The target is a cupin from Cyanobacteriota: MSERCLFRFGFIWIRQMSLLPGEATPWHYDLCHRITVVLQGHTLAIEYDDRMPTKNVTYKPVQIDWDKPSAHLHRAVNSSSEFYEELTIFFLDRPGLNPQPR

The starting binder is a nanobody, numbered sequentially along its chain: QVQLVESGGGLVQAGGSLRLSCTASGYTFSFDRMAWYRQAPGKERELVAAISIDGIIRYADSVKGRFTISRDNTKNTVSLQMDSLKPEDTAVYYCNAINIEFVPSLGNGFWGQGTQVTVSS

Backbone model:
């Protein structure tokens, strides 16, 4: 996984993130409400660290989503043969109401 | 392991004041955002106030003009001055801190254990 900050001021943080084929994000929680903009690629496999089934997600070109904070520890895997790239706009003043797992 | 430890809660009469403080231990870096949340019995946890690393502040409408958030980035401390307290401010108050970039061994978001604030009529 590659990531870089493109912009940060106040409660707005903009991250570019990319995954080569077969790469995955770290295991993480998404702690804030965010807008995700898919720039390249079409498919991610969302894996969970518990017994939940893997969720396969397919994106339309330049798909823009409002995403809520996650309740579960997870990672995104580029299970495709294509490059995956997104922008994420984080709203640091809008974290989720979900309690963090202990 | 990073831990957030709250202090300054207690019992106070309506119209009184309290000052909450929260300090991170176990790692010394500046968080992208620090915040106070509260949860009253039978209610969802709600944002009370948030402050960015740049000093930009947001308050819940119900506390504007009565509460003041501040932070010390060198000590990773956030404080909440609560004035003109009302019985409806009674809740457990939680400190929260967030980094967006991952620190693989430490994670990217942290909660305190909470401190009780009780405001009597």
């Amino acid at each position: 996984m590659s990531e870089r900050c493109l912009f940060r001021f106040g409660f707005i943080w903009i991250r570019q993130m990319s995954l080569l084929p077969g790469e995955a994000t770290p295991w993480h929680y998404d702690l804030c409400h965010r807008i995700t903009v898919v720039l390249q690629g079409h498919t991610l496999a969302i894996e969970y660290d518990d017994r939940m089934p893997t969720k396969n997600v397919t994106y339309k070109p330049v798909q823009i989503d409002w995403d809520k904070p996650s309740a579960h520890l997870h990672r995104a895997v580029n299970s495709s043969s294509e490059f995956y790239e997104e922008l994420t706009i984080f709203f640091l003043d809008r974290p989720g109401l979900n309690p963090q797992p202990r | 392991q990073v831990q957030l430890v709250e202090s300054g809660g207690g019992l106070v009469q309506a119209g009184g004041s309290l000052r909450l403080s929260c300090t991170a231990s176990g790692y010394t870096f500046s968080f992208d955002r620090m915040a106070w949340y509260r949860q009253a019995p039978g209610k969802e946890r709600e944002l009370v106030a948030a402050i960015s690393i740049d000093g930009i502040i947001r308050y819940a409408d119900s506390v504007k003009g009565r509460f003041t958030i501040s932070r010390d980035n060198t000590k990773n401390t956030v404080s909440l001055q609560m004035d003109s307290l009302k019985p409806e401010d009674t809740a457990v108050y939680y400190c929260n801190a967030i980094n967006i970039e991952f620190v693989p061994s430490l994670g990217n978001g942290f909660w305190g254990q909470g401190t009780q604030v009780t405001v009597s009529s």

Nothing here is measured; every structure and every effect on binding is predicted.

## D32P

The binder's D32, in CDR1, rests against target W13. Is the predicted effect of D32P on affinity positive, negative or null?

Positive, and this variant becomes the parent sequence. Proline keeps the W13 contact, while the backbones of binder R45 and I100 gain hydrogen bonds to target N98 and R15, respectively. Proline may stiffen the loop and suit an aromatic neighbor better than a charge does.

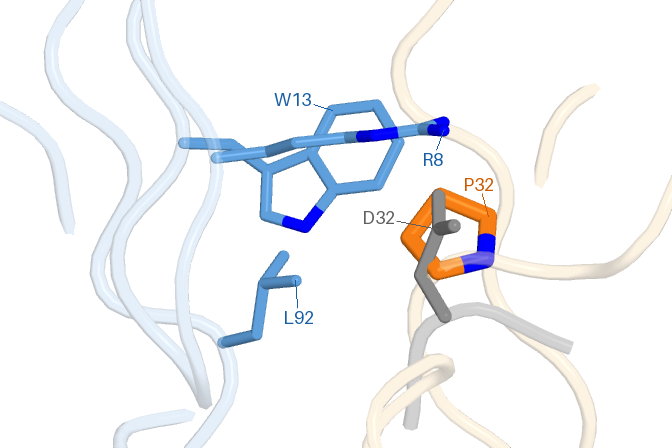
D32P, with the old side chain gray, the new one orange, and target R8, W13 and L92 blue. Each close-up shows one of several predicted models, with close polar atoms joined by dashes; the discussion ignores those that don't recur across predictions.

## S52Q

In CDR2, S52 sits against target G10 and F11. Is S52Q predicted to improve on the parent sequence?

No, it is a large step backward. The variant cannot be placed reliably on the target, perhaps because glutamine is too long for the space serine occupies.

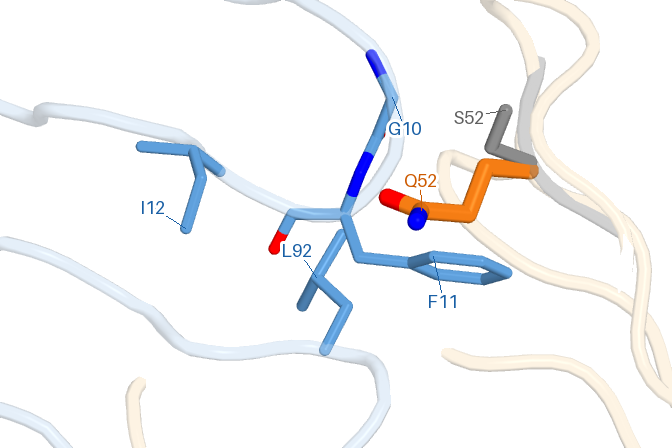
S52Q laid onto the parent's pose, near target G10, F11, I12 and L92.

## I98V

The binder's I98, in CDR3, touches target L31 and C32. Is I98V worth synthesizing for tighter binding?

No, it is predicted to bind worse. Valine keeps C32 but loses L31, suggesting that isoleucine's extra carbon helps fill this hydrophobic patch.

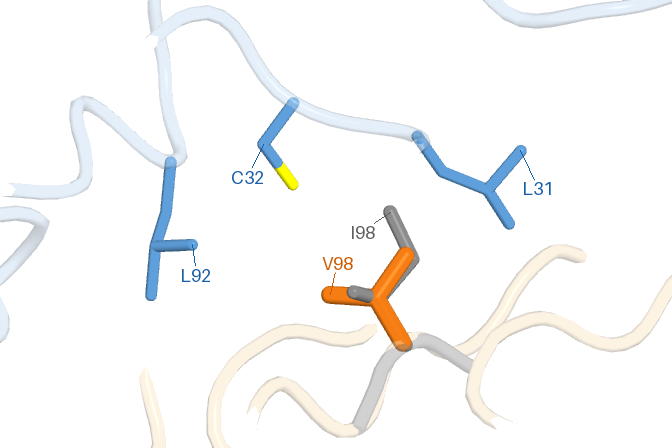
I98V beside target L31, C32 and L92.

## G109Y

G109 in CDR3 only grazes target L31. What is the predicted effect of G109Y on binding?

Negative. Tyrosine meets target L31, G96 and L97 and hydrogen-bonds to the G96 backbone, while binder R45 leaves target N98. The added contacts may not repay the loss of glycine's backbone freedom.

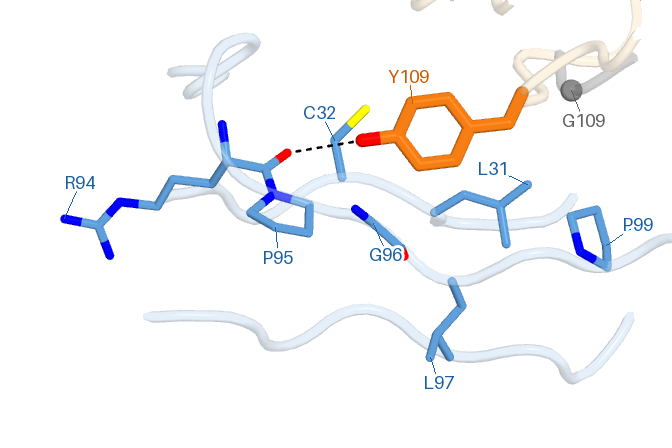
G109Y among target residues including L31, G96 and L97.

## R58K + V103N + G107N

R58 in CDR2 touches target F11 and forms a salt bridge with D93. In CDR3, V103 contacts target E3, and G107 has no stable partner. Is it correct that this variant outperforms the parent sequence in predicted binding?

No, it underperforms. Lysine trades the salt bridge for a hydrogen bond to the D93 backbone, and neither asparagine holds a contact. Losing the bridge or the E3 contact could explain it.

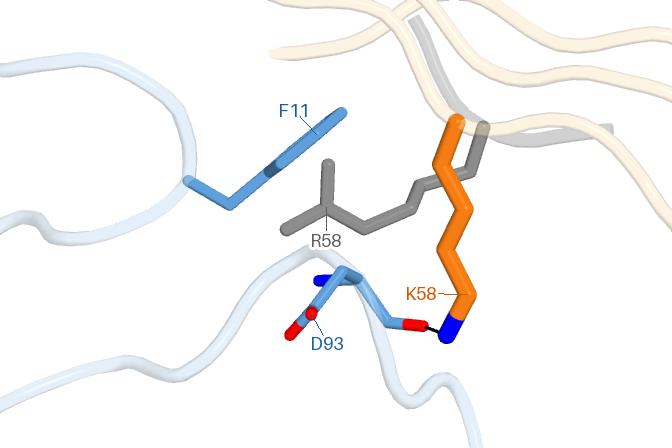
R58K beside target F11 and D93.

## D54S

D54 in CDR2 lies against target F9 and hydrogen-bonds to the G10 backbone. Is the modelled effect of D54S on affinity positive, negative or null?

Strongly negative. Serine keeps the hydrogen bond but loses F9, a small change that does not readily explain so large a drop.

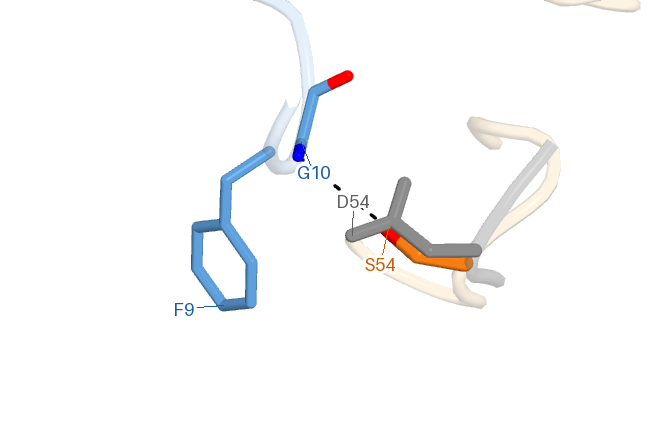
D54S beside target F9 and G10.

## I51K + I98V + V103N

I51 in CDR2 brushes target F11, binder I98 meets target L31 and C32, and binder V103 meets target E3. Is this variant a predicted improvement?

No, it falls far behind. Lysine still only brushes F11, valine again loses L31, and asparagine keeps just a backbone hydrogen bond to E3. I98V hurts on its own, and the other edits may add to the cost.

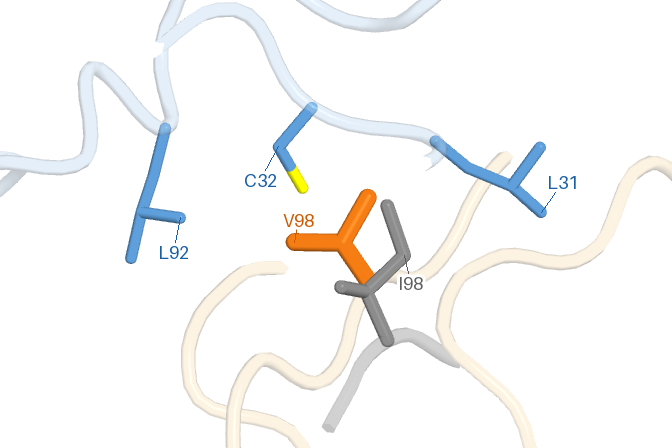
The I98V edit with target L31, C32 and L92.

## F102W

F102 in CDR3 nestles among target M1, E3, R15, M17, T25, P26 and H28. Is F102W worth making if tighter binding is the goal?

No, binding is expected to weaken. Tryptophan loses E3 and M17, and the binder shifts, suggesting that the larger ring fits this pocket poorly.

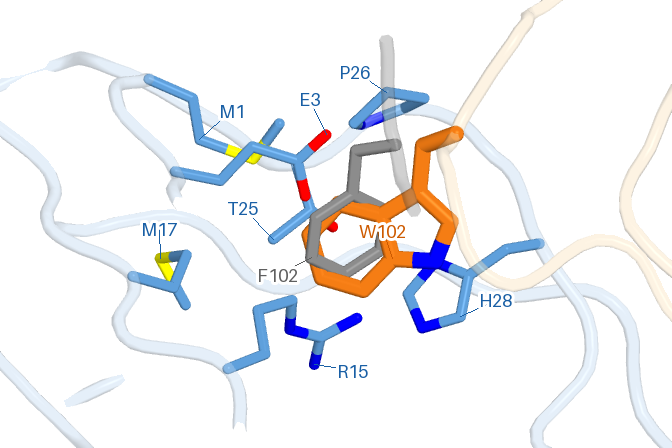
F102W among target residues including E3, R15, M17 and H28.

## I100L + L106G + G107N

In CDR3, I100 touches target W13 and F90, and its backbone hydrogen-bonds to R15. Binder L106 and G107 make no lasting contact. What, is the predicted effect?

Negative. Leucine keeps both aromatic neighbors and adds target L92, G106 skims the surface around target W27, and N107 stays free. Binder F102 loses target M17, so the loop may be disturbed, though no single edit can be blamed.

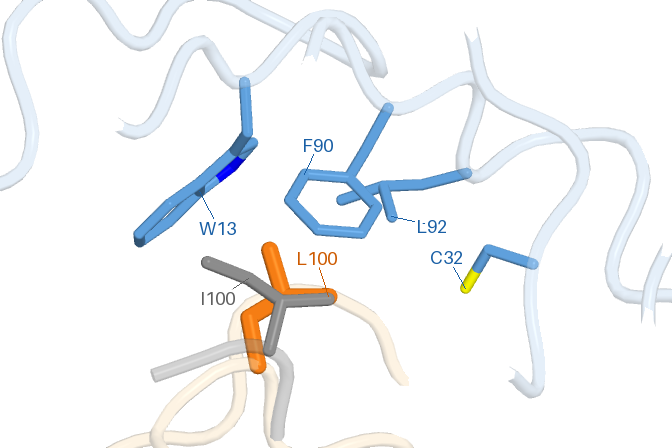
I100L beside target W13, C32, F90 and L92.

## A50G + P104W + G107N

A50 in CDR2 touches target F11, while P104 and G107 in CDR3 lack steady partners. Is it fair to say that this variant is predicted to beat the parent sequence?

No, it does worse. Tryptophan reaches the pocket that binder F102 occupies in the parent, hydrogen-bonding to target E3, and G50 nearly loses target F11. The binder shifts, and its I100 loses the bond to target R15. The rearrangement may cost more than it gains.

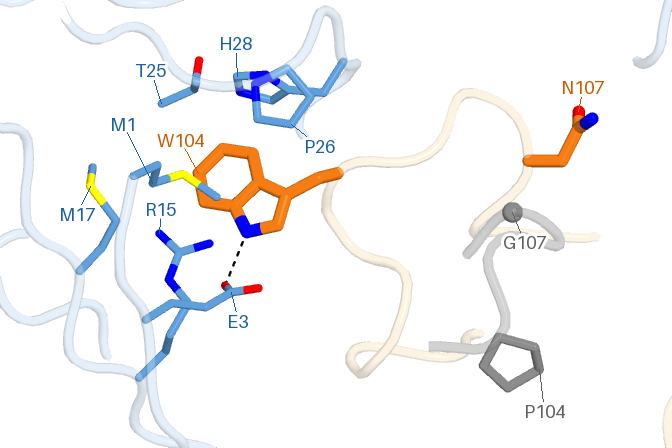
P104W and G107N, with the old binder laid onto the new pose, near target M1, E3, R15 and H28.

## R33A + N99S + V103N

R33 in CDR1 touches target F11 and L92 and hydrogen-bonds to the L92 backbone. In CDR3, N99 has no stable contact and V103 meets target E3. Is the predicted effect on affinity positive, negative or null?

Strongly positive, and this becomes the parent sequence. Alanine keeps F11 and L92, serine grazes target L31, and N103 skims target W27, H28 and Y29. The binder shifts, bringing its Y37, I56 and N96 against target L97, F9 and P95, respectively. Removing a bulky charge from a hydrophobic patch may allow closer seating, but the edits are not separated here.

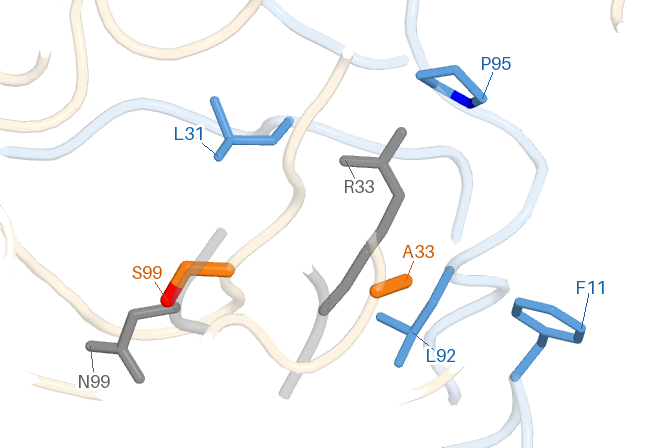
R33A and N99S with target F11, L31, L92 and P95.

## N96I + F102I + N103Q

In CDR3, N96 touches target P95, F102 fills its pocket, and N103 skims target W27 to Y29. Do the predictions make this variant an improvement?

No, a large step backward. I96 loses P95, I102 loses target M17, and Q103 moves to target M1. Binder I98, P104 and W111 each lose a contact too, suggesting a disturbance along the loop.

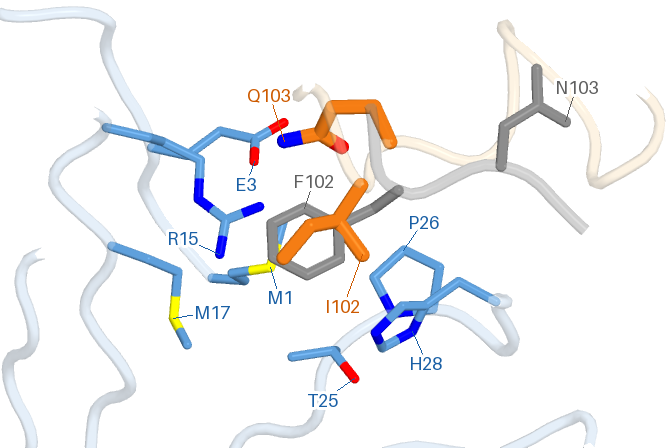
F102I and N103Q near target M1, E3, M17 and H28.

## F102M

Binder F102 still occupies the pocket lined by target M1, R15, H28 and their neighbors. Is F102M worth synthesizing to tighten binding?

Probably not; predicted binding looks about the same, and the parent sequence stays. Methionine loses target E3 and M17 but keeps the rest, so a flexible hydrophobic chain can apparently stand in for the ring.

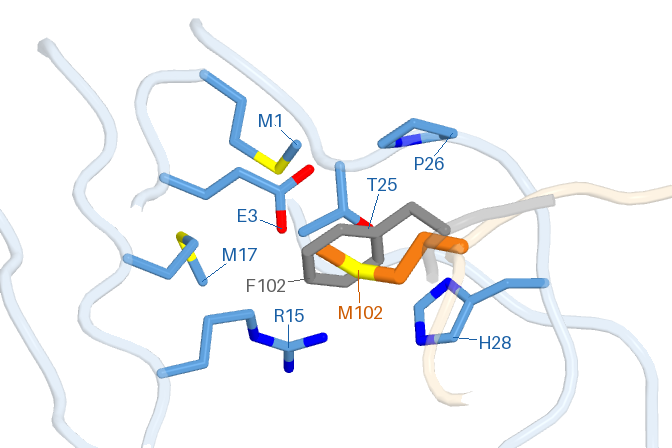
F102M among target residues including M1, R15, P26 and H28.

## S99N

Binder S99 only grazes target L31. How is restoring asparagine predicted to affect binding?

Neutral, so serine stays. Asparagine grazes L31 too, and binder N103 gains a backbone hydrogen bond with target Y29. The earlier large gain therefore probably comes from R33A, V103N or both.

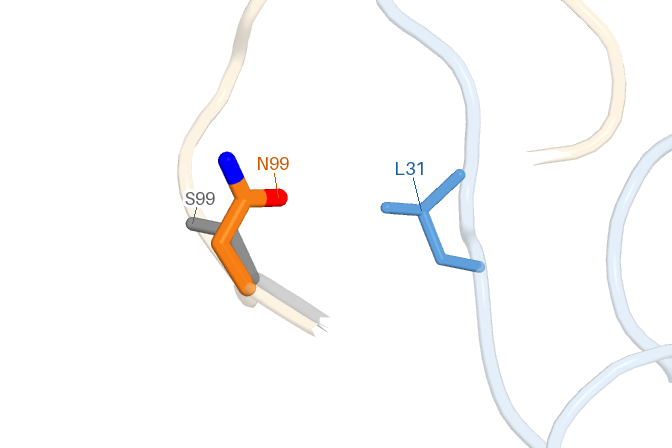
S99N beside target L31.

## N96L + S99M + F102W

Binder N96 touches target P95, binder S99 brushes target L31, and binder F102 sits in its pocket. Is it correct that this variant is predicted to outperform the parent sequence?

No, it underperforms. Leucine keeps P95, methionine finds no partner, and tryptophan hydrogen-bonds to target E3 but loses M17. Binder I100 also loses its bond to target R15. Tryptophan's bulk is a plausible contributor, since F102W hurts alone.

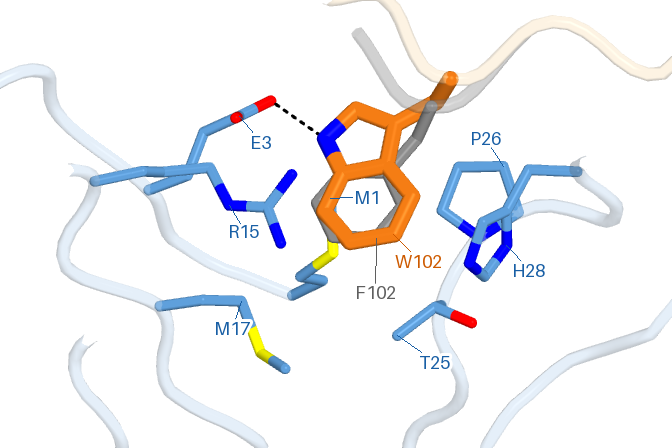
The F102W edit near target E3, R15, M17 and H28.

## N96I + I100E + F102L

The binder's N96 meets target P95, its I100 meets target W13 and F90, and its F102 fills the pocket. Is the computed effect on affinity positive, negative or null?

Negative. I96 keeps P95, while L102 loses target M17, T25 and P26. Glutamate hydrogen-bonds to the backbones of target L31 and C32 but lies near the like charge of D30. Repulsion and an underfilled pocket may both contribute.

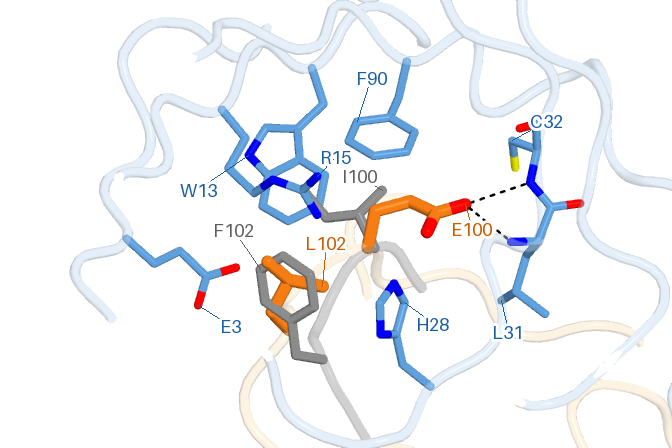
F102L and I100E near target W13, R15, H28 and F90.

## R58T + P104V + L106I

Binder R58 touches target F11 and pairs with D93, though it lies near target R94. Binder P104 rests on target W27, and binder L106 has no firm contact. Is this variant expected to be an improvement?

No, a step backward. Threonine loses the salt bridge and most of the F11 contact, valine leaves W27, and isoleucine only brushes target Y29. Either of the first two edits could be responsible.

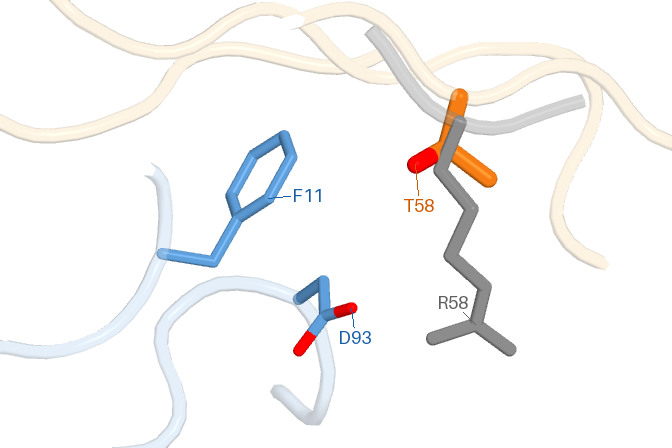
R58T beside target F11 and D93.

## S52Y + I56N + I98F

In CDR2, S52 and I56 together cover target F9, G10 and F11. Binder I98 touches target L31, C32, L92 and P95. Is this variant worth making for tighter binding?

No, it is predicted to bind far worse. No reliable placement emerges, so its contacts are unknown. Two new rings may crowd snug sites, while asparagine removes hydrophobic surface.

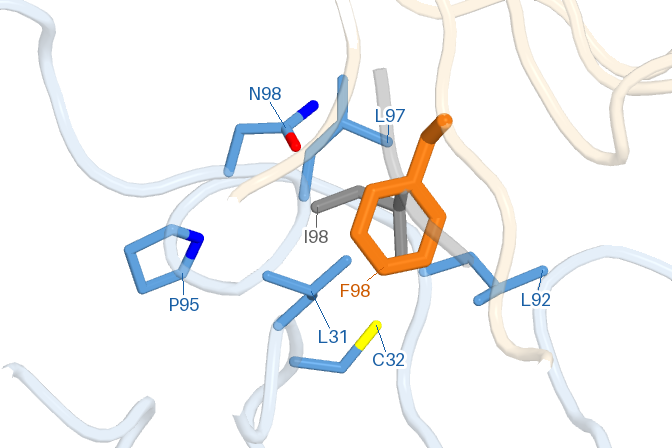
I98F near target L31, C32, L92 and P95.

## What this target wants

The best design, predicted to bind far better than the start, carries D32P + R33A + N99S + V103N: QVQLVESGGGLVQAGGSLRLSCTASGYTFSFPAMAWYRQAPGKERELVAAISIDGIIRYADSVKGRFTISRDNTKNTVSLQMDSLKPEDTAVYYCNAISIEFNPSLGNGFWGQGTQVTVSS

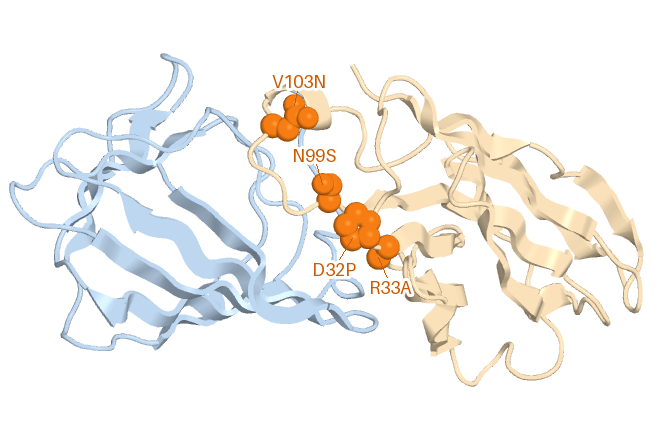
The final complex, with the target pale blue, the binder pale orange and the changed side chains as orange spheres.

The predictions favor a closely fitted, mostly hydrophobic interface. In CDR1, that means proline at 32 against target W13 and, probably, alanine at 33 against target F11 and L92. Along target F9 to F11, they favor keeping the binder's small A50 and S52, acidic D54 and hydrophobic I56, with R58 reaching target D93.

In CDR3, they favor isoleucine at 98 for target L31 and C32, isoleucine at 100 for target W13 and F90, and phenylalanine or methionine in the pocket at 102. Position 99 accepts serine or asparagine. Framework Y37 and W111 cover target P95 and L97.

The predictions argue against enlarging binder positions 52 or 109, shortening 54 or 98, and placing tryptophan at 102. Less certainly, because those edits come only in combinations, they also disfavor replacing R58 or putting a negative charge at 100.